The target is 6-carboxy-5,6,7,8-tetrahydropterin synthase, an enzyme from bacteria of the class Phycisphaerae. The site of interest is a patch of its surface where helices, strands and loops meet.

Target sequence: MFDVSVSDSFIAQHAVTIGGVEEIPHEHDWKVTAVVSGETLDEDGLVVDFLQLQKDLHEVVGTLVDTNLNTNAVLNGKNPSTEIVAMYIATELAKRVPSPARLHCVELTEAPNCIATYRL

The starting design is a helical minibinder of 64 residues: QFFSLELLRDLYRNKEEFLRALEAQVAKYAGDRGSAEYQKYVRRAARVRRQLAELMEEIERRLQ

This is the structural model for those sequences.
Amino acid sequence: MFDVSVSDSFIAQHAVTIGGVEEIPHEHDWKVTAVVSGETLDEDGLVVDFLQLQKDLHEVVGTLVDTNLNTNAVLNGKNPSTEIVAMYIATELAKRVPSPARLHCVELTEAPNCIATYRL
Amino acid sequence: QFFSLELLRDLYRNKEEFLRALEAQVAKYAGDRGSAEYQKYVRRAARVRRQLAELMEEIERRLQ
């Protein structure tokens, strides 16, 4: 069993409601790590192509970068908690991971010490 | 290909709002153009303007 991982980061806002005050949503530098698992290696000794996996992750986070997550249509009206955003990234990225490898999890860091992991 | 025309339009509107917020921050710090805050928001606003231009080009391609 092999695990391989790639990482990316993106800037996006989500609003923090404090006492009903209308404020500009807070930006975070979100960090994401995707872990792909496989039992077998291909002809080149790889579970998955890192460059393609990184490209696919970058395209998925590209739907989130520089947006207000509270109103971002790709989240389909869901509350943009770290958990919900991690689940979105994992769901979309899993569609791009070629068999026999599988997306194992996505770890999303909203801020230092604020981490959610979605396991598939 | 990736998203419907409706989703692309929604993303464009979202980024327009994001840009307006960045421009308000640029205006807030305009009294000190050498500050890290001013330069950060100017740089981020410029990035979002490029993203909006790219989205508009894609939307226009789909409408033709």

On the target, the site takes in Ile11, Gln13 and Glu27 from strands, and Glu59, Gly62, Thr63, Ala73, Val74 and Arg96 from helices. Loop residues Val65, Asp66, Thr67, Asn68, Thr71 and Asn72 complete it. All the structures and binding effects described here are computed, and none has been measured. Each trial makes a substitution in the best design so far and is judged against that design. At the outset, the model cannot place the binder on the target with confidence.

Trial 1 makes D10L in the binder's first helix, and predicted affinity is lower. Leucine replaces a negatively charged side chain with a hydrophobic one of similar size. Neither version has a reliable position on the target, so no contact can account for the difference. Asp10 stays.

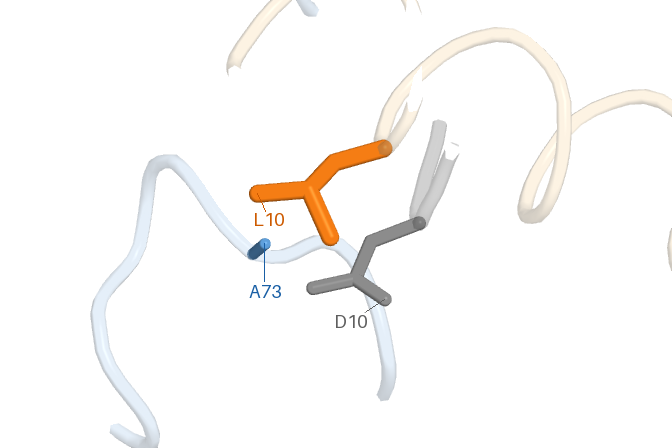
D10L is shown beside target Ala73, with the old side chain in gray, the new one in orange and the target residue in blue. The close-ups each come from a single predicted structure, whose polar contacts are dashed; the text goes by what most predictions agree on, which may be fewer bonds.

Trial 2, F18R, is predicted to be tolerated, with no real change either way. An aromatic ring in the first helix gives way to a flexible, positively charged side chain, but the binder's placement remains uncertain. A tie between such poorly defined complexes says little about what the position needs, and Phe18 is retained.

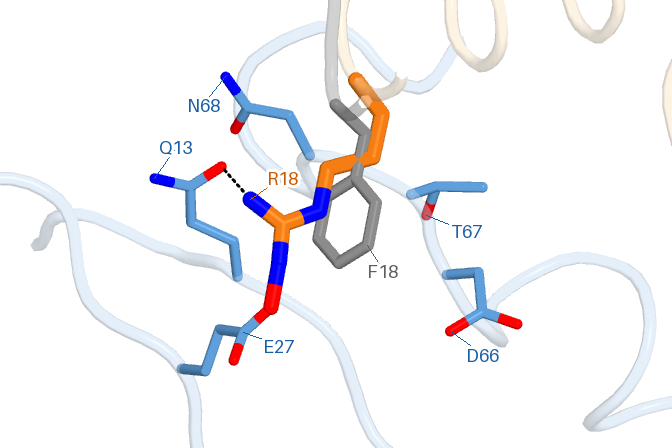
F18R is shown with target Gln13, Glu27, Asp66, Thr67 and Asn68.

In trial 3, Q51Y in the second helix brings a predicted loss. Tyrosine can form hydrogen bonds, as glutamine can, but it is bulkier and more rigid. With no trustworthy interface before or after, the cause is unclear, and the starting design stands.

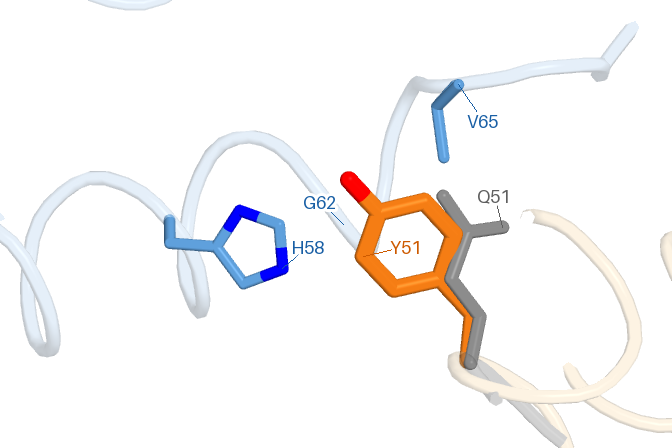
Q51Y is shown near target His58, Gly62 and Val65, with the old binder laid onto the new pose.

Trial 4 tests R47W, also in the second helix, and the variant is less likely to bind, by the model. It gives up a positive charge for a large aromatic surface. Such a surface generally helps only where it can be buried, but neither design is docked firmly enough to judge that. The binder keeps Arg47.

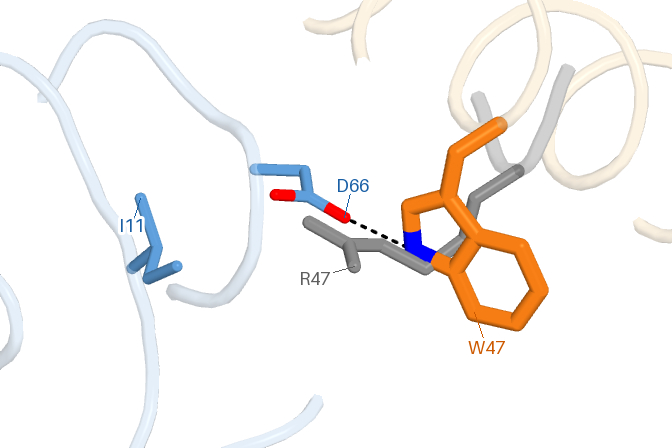
R47W appears alongside target Ile11 and Asp66.

With Q25R, trial 5 leaves predicted affinity about where it was. The extra positive charge on the first helix does not settle the binder into a definite position, so there are no contacts to compare. The substitution is not carried forward.

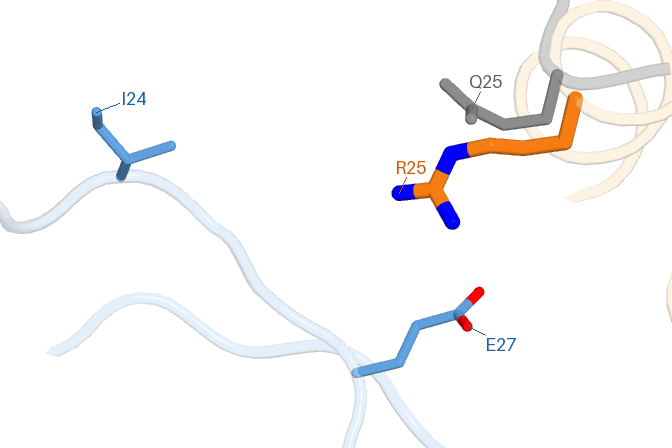
Q25R is drawn with target Ile24 and Glu27.

Trial 6 makes Q51R, which is predicted to be advantageous. The binder now takes up a confident position on the target, and its new Arg51 forms a salt bridge with target Asp66. Arginine carries a positive charge at the end of a long chain, well suited to reaching a carboxylate on a loop. Neither glutamine nor tyrosine offers that charge, which plausibly explains why arginine fares better than both. The Q51R variant becomes the best design so far.

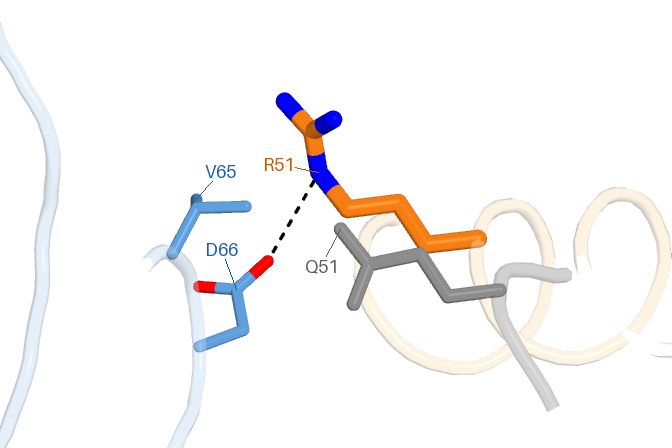
Q51R is shown next to target Val65 and Asp66.

Trial 7, N14D, is predicted to be damaging. Binder Asn14 rests against target Thr67 and hydrogen bonds to the backbone of Asn68 and Thr71, as well as to the Thr71 side chain. With aspartate there, the model no longer finds a dependable complex. The two residues have nearly the same shape, but aspartate is charged and its side chain cannot normally donate a hydrogen bond. The loop probably needs the neutral amide, and Asn14 stays.

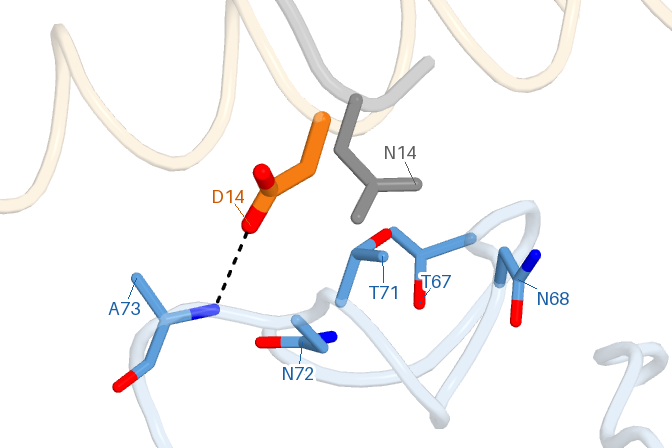
N14D is shown among target Thr67, Asn68, Thr71, Asn72 and Ala73.

In trial 8, D32N is predicted to be harmless but no improvement. Position 32 lies in a binder loop, and neither residue makes lasting contact with the target. Elsewhere, the salt bridge between binder Arg44 and target Asp29 disappears, which suggests that this pairing contributes little. The design keeps Asp32.

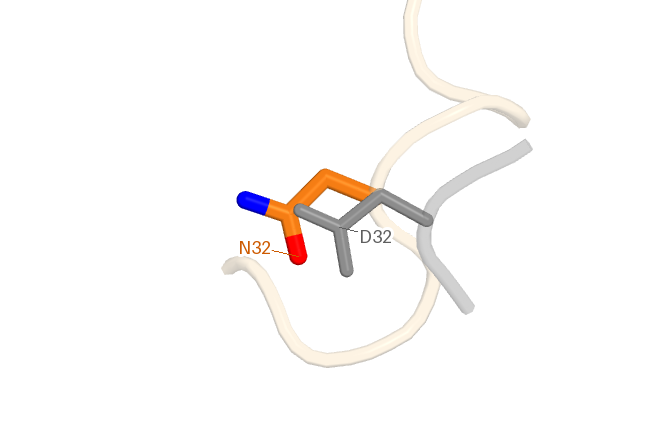
D32N is shown with no target residue near enough to draw.

Trial 9 puts R44F into the second helix, for a predicted loss. Binder Arg44 lies against target Ile11 and forms salt bridges with Glu27 and Asp29, whereas the phenylalanine variant has no well-defined placement. A ring might suit the isoleucine, but a bulky nonpolar group is probably a poor neighbour for the carboxylates. The substitution is dropped.

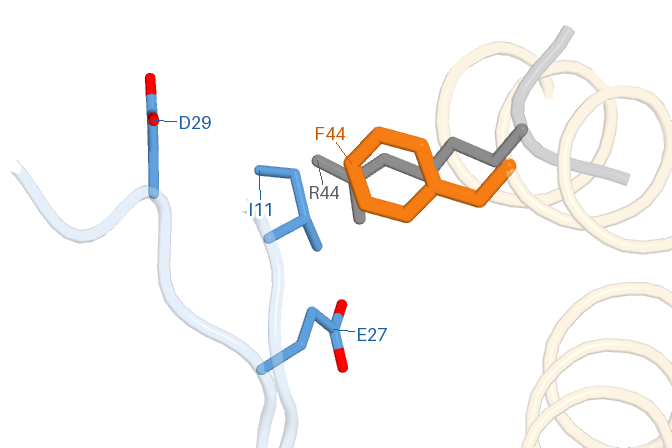
R44F is drawn with target Ile11, Glu27 and Asp29.

Trial 10 tries R44K, and predicted affinity is again lower. Lysine preserves the charge that Arg44 presents to target Glu27 and Asp29, yet the binder's position becomes uncertain. Positive charge alone therefore seems insufficient here. The reach and hydrogen-bonding geometry of the side chain may matter more, and Arg44 remains in the best design so far.

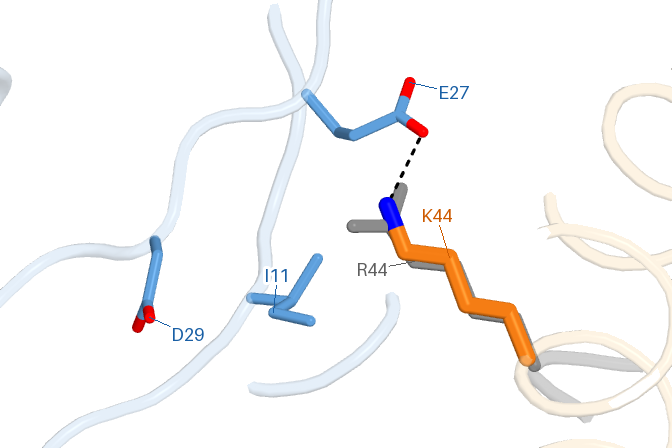
R44K is shown beside target Ile11, Glu27 and Asp29.

K15H, the substitution in trial 11, is predicted to be harmful. Lys15, on the binder's first helix, donates a hydrogen bond to the backbone of target Val65. With histidine, the complex can no longer be modelled reliably. A likely reason is that the shorter, stiffer side chain cannot bring a donor to the same spot. Histidine is not adopted.

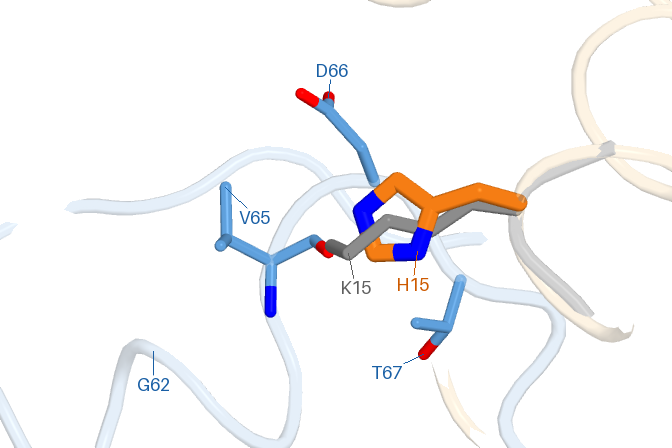
K15H appears with target Gly62, Val65, Asp66 and Thr67.

Trial 12 makes K15R and yields a predicted gain. Arginine keeps the hydrogen bond to the backbone of target Val65, extends the bonding to the backbone of Gly62, and lies against Asp66. Its flat guanidinium group spreads donors over a wider span than lysine's amine does, which probably lets it bridge neighbouring backbone carbonyls. The best design so far now carries K15R+Q51R.

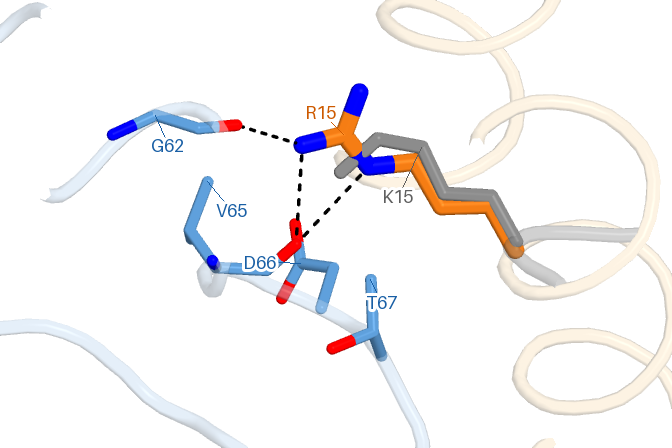
K15R is shown with target Gly62, Val65, Asp66 and Thr67.

Trial 13 repeats D10L on this newer design, and predicted affinity is far lower. Binder Asp10 sits against target Ala73, and the leucine variant loses its defined position on the target. The contact does not explain the result, since leucine would ordinarily be a reasonable partner for alanine. Still, the direction agrees with trial 1, and Asp10 is kept.

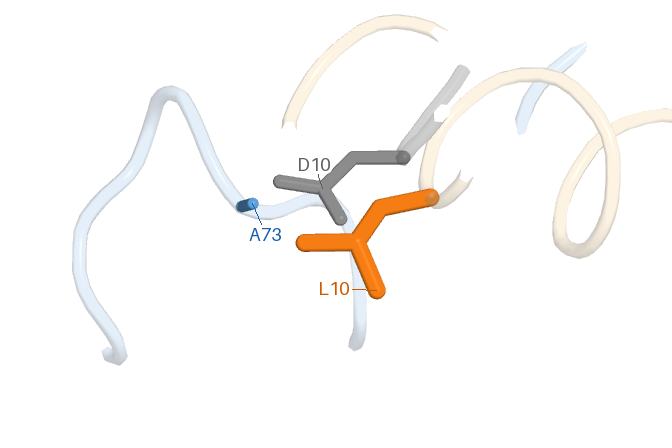
D10L is drawn next to target Ala73.

In trial 14, R15L causes a large predicted loss. Arg15 hydrogen bonds to the backbone of target Gly62 and Val65 and touches Asp66, while the leucine variant cannot be placed with any assurance. Leucine is shorter and has no side-chain donor, so the result supports the idea that this position must deliver hydrogen bonds over a distance. Arg15 stays.

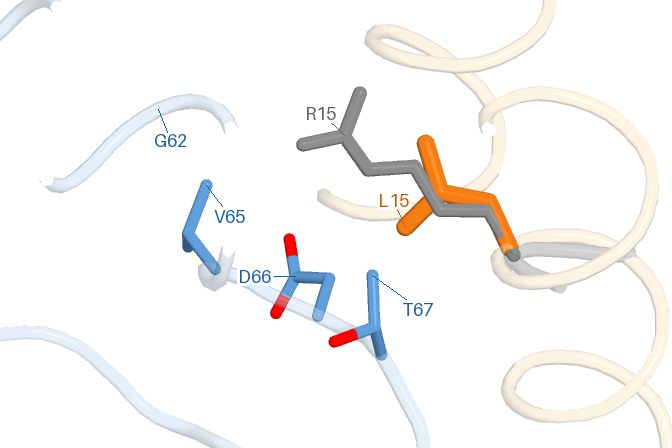
R15L is shown near target Gly62, Val65, Asp66 and Thr67, with the variant laid onto the earlier design's pose.

Trial 15 introduces V48R, and the design is much less likely to bind, by the model. Val48, on the binder's second helix, is in contact with target Asp66. Arginine might seem a natural partner for that acid, yet no convincing complex emerges. Perhaps the space that fits valine is too tight for it, or another positive charge is unfavorable so close to binder Arg15 and Arg51. Valine is retained.

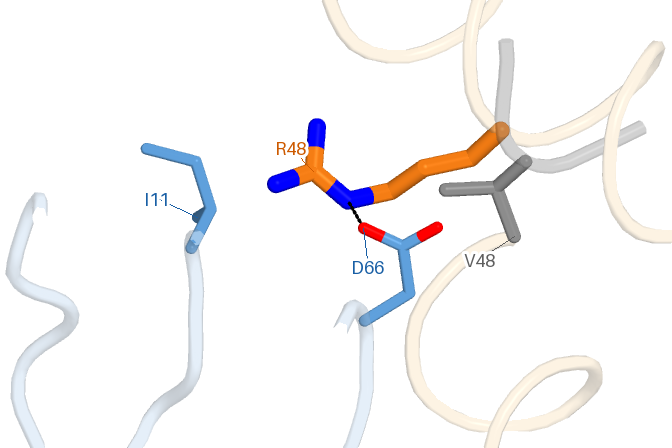
V48R is shown alongside target Ile11 and Asp66.

Trial 16, F2V, is predicted to be tolerated, leaving the design about level. Phe2, in a loop at the binder's amino terminus, lies across target Glu59, Val60, Thr63 and Arg96, whereas the smaller valine makes no persistent contact. A residue can thus touch a broad patch and apparently add little to predicted affinity. With nothing gained, Phe2 remains.

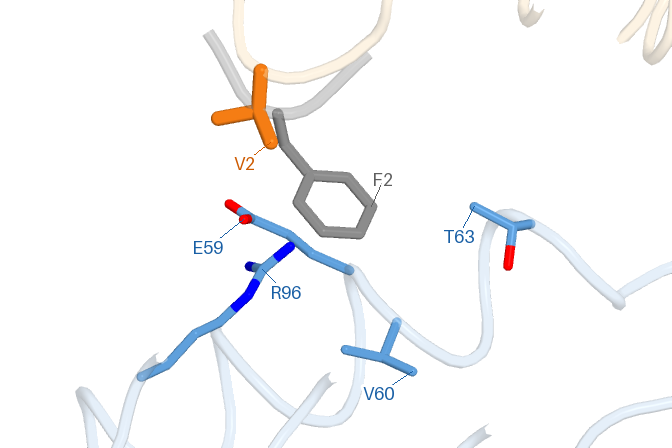
F2V is drawn with target Glu59, Val60, Thr63 and Arg96.

In trial 17, L55D is predicted to be helpful. Neither leucine nor aspartate at this position in the second helix holds a contact with the target, so direct interactions do not explain the gain. Elsewhere, binder Phe3 now meets target Gly62, and binder Arg15 meets Thr67. The effect may be indirect, through a small shift in how the helices sit. The substitution is kept, giving K15R+Q51R+L55D.

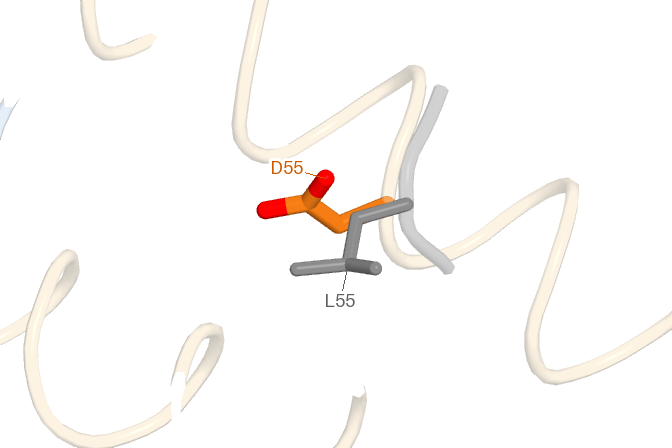
L55D is shown with no target residue within drawing range.

Trial 18 makes R44S, and predicted affinity is higher. Position 44 gives up its contact with target Ile11 and its salt bridges to Glu27 and Asp29, and serine instead hydrogen bonds to Glu27. Meanwhile binder Arg47, a helical turn away, gains a salt bridge with Glu27 and settles against Asp66. One reading is that a small polar residue makes room for Arg47 while still engaging the acid, which the larger phenylalanine and lysine may not do. Those were tested on an earlier design, however, so the comparison is imperfect. R44S joins the best design so far.

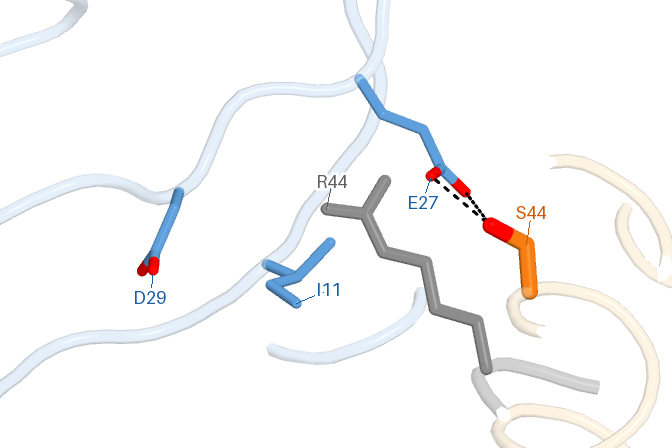
R44S appears beside target Ile11, Glu27 and Asp29.

Trial 19, R15W, is predicted to be severely damaging. Binder Arg15 bonds to the backbone of target Gly62 and Val65 and leans on Thr67, but with tryptophan the model loses confidence in the complex. Tryptophan does have a donor, though it is fixed in a bulky ring that probably cannot approach the backbone as arginine does. This fits the results for histidine and leucine, and the substitution is discarded.

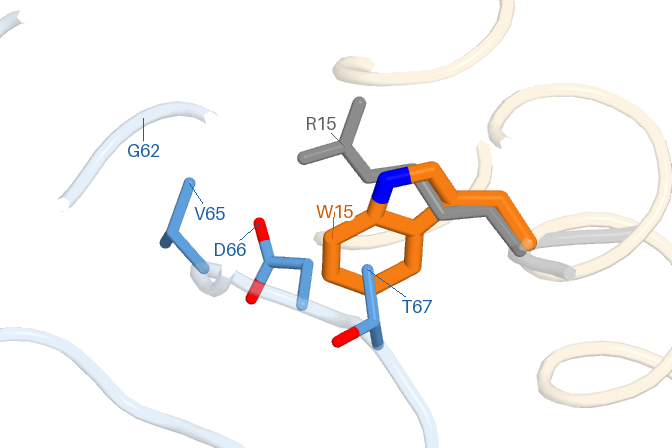
R15W is shown near target Gly62, Val65, Asp66 and Thr67, with the variant superimposed on the earlier design's pose.

The best design overall is the one from trial 18, carrying K15R+R44S+Q51R+L55D. By the model, it is far more likely to bind than the starting design, and its interface is predicted with confidence.

Final sequence: QFFSLELLRDLYRNREEFLRALEAQVAKYAGDRGSAEYQKYVRSAARVRRRLAEDMEEIERRLQ

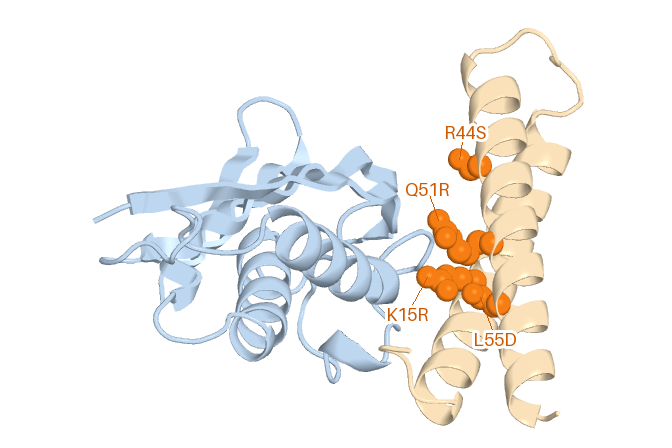
The whole final complex is shown with the target in pale blue, the binder in pale orange and the side chains that differ from the start as orange spheres.

The predictions favor a binder that engages the target loop from Val65 to Thr71 mainly through polar side chains. On the binder's first helix, position 15 does best with arginine, a long, flexible donor that reaches the backbone of target Gly62 and Val65. Position 14 favors the neutral amide of asparagine, which bonds to target Asn68 and Thr71. On the second helix, the model favors positive charge facing the target's acids, with binder Arg51 paired to Asp66 and binder Arg47 to Glu27 and Asp66. Beside them, in the final design, position 44 does better with a small, polar serine than with arginine.

Packing surrounds these polar contacts. Binder Phe3 and Leu11 meet target Thr63, and binder Phe18 lies against Gln13, Glu27, Asp66 and Thr67, although no trial tests their contribution within a well-defined complex. Away from the interface, the predictions prefer aspartate to leucine at binder position 55, and they are indifferent to valine at 2 or asparagine at 32.

The substitutions to avoid, by the model, are histidine, leucine or tryptophan at binder position 15, aspartate at 14, leucine at 10, phenylalanine or lysine at 44, arginine at 48, tryptophan at 47 and tyrosine at 51. Although the site is rich in acidic residues, positive charge is not predicted to help everywhere. It appears to pay where the side chain has the reach, room and geometry to meet a particular partner.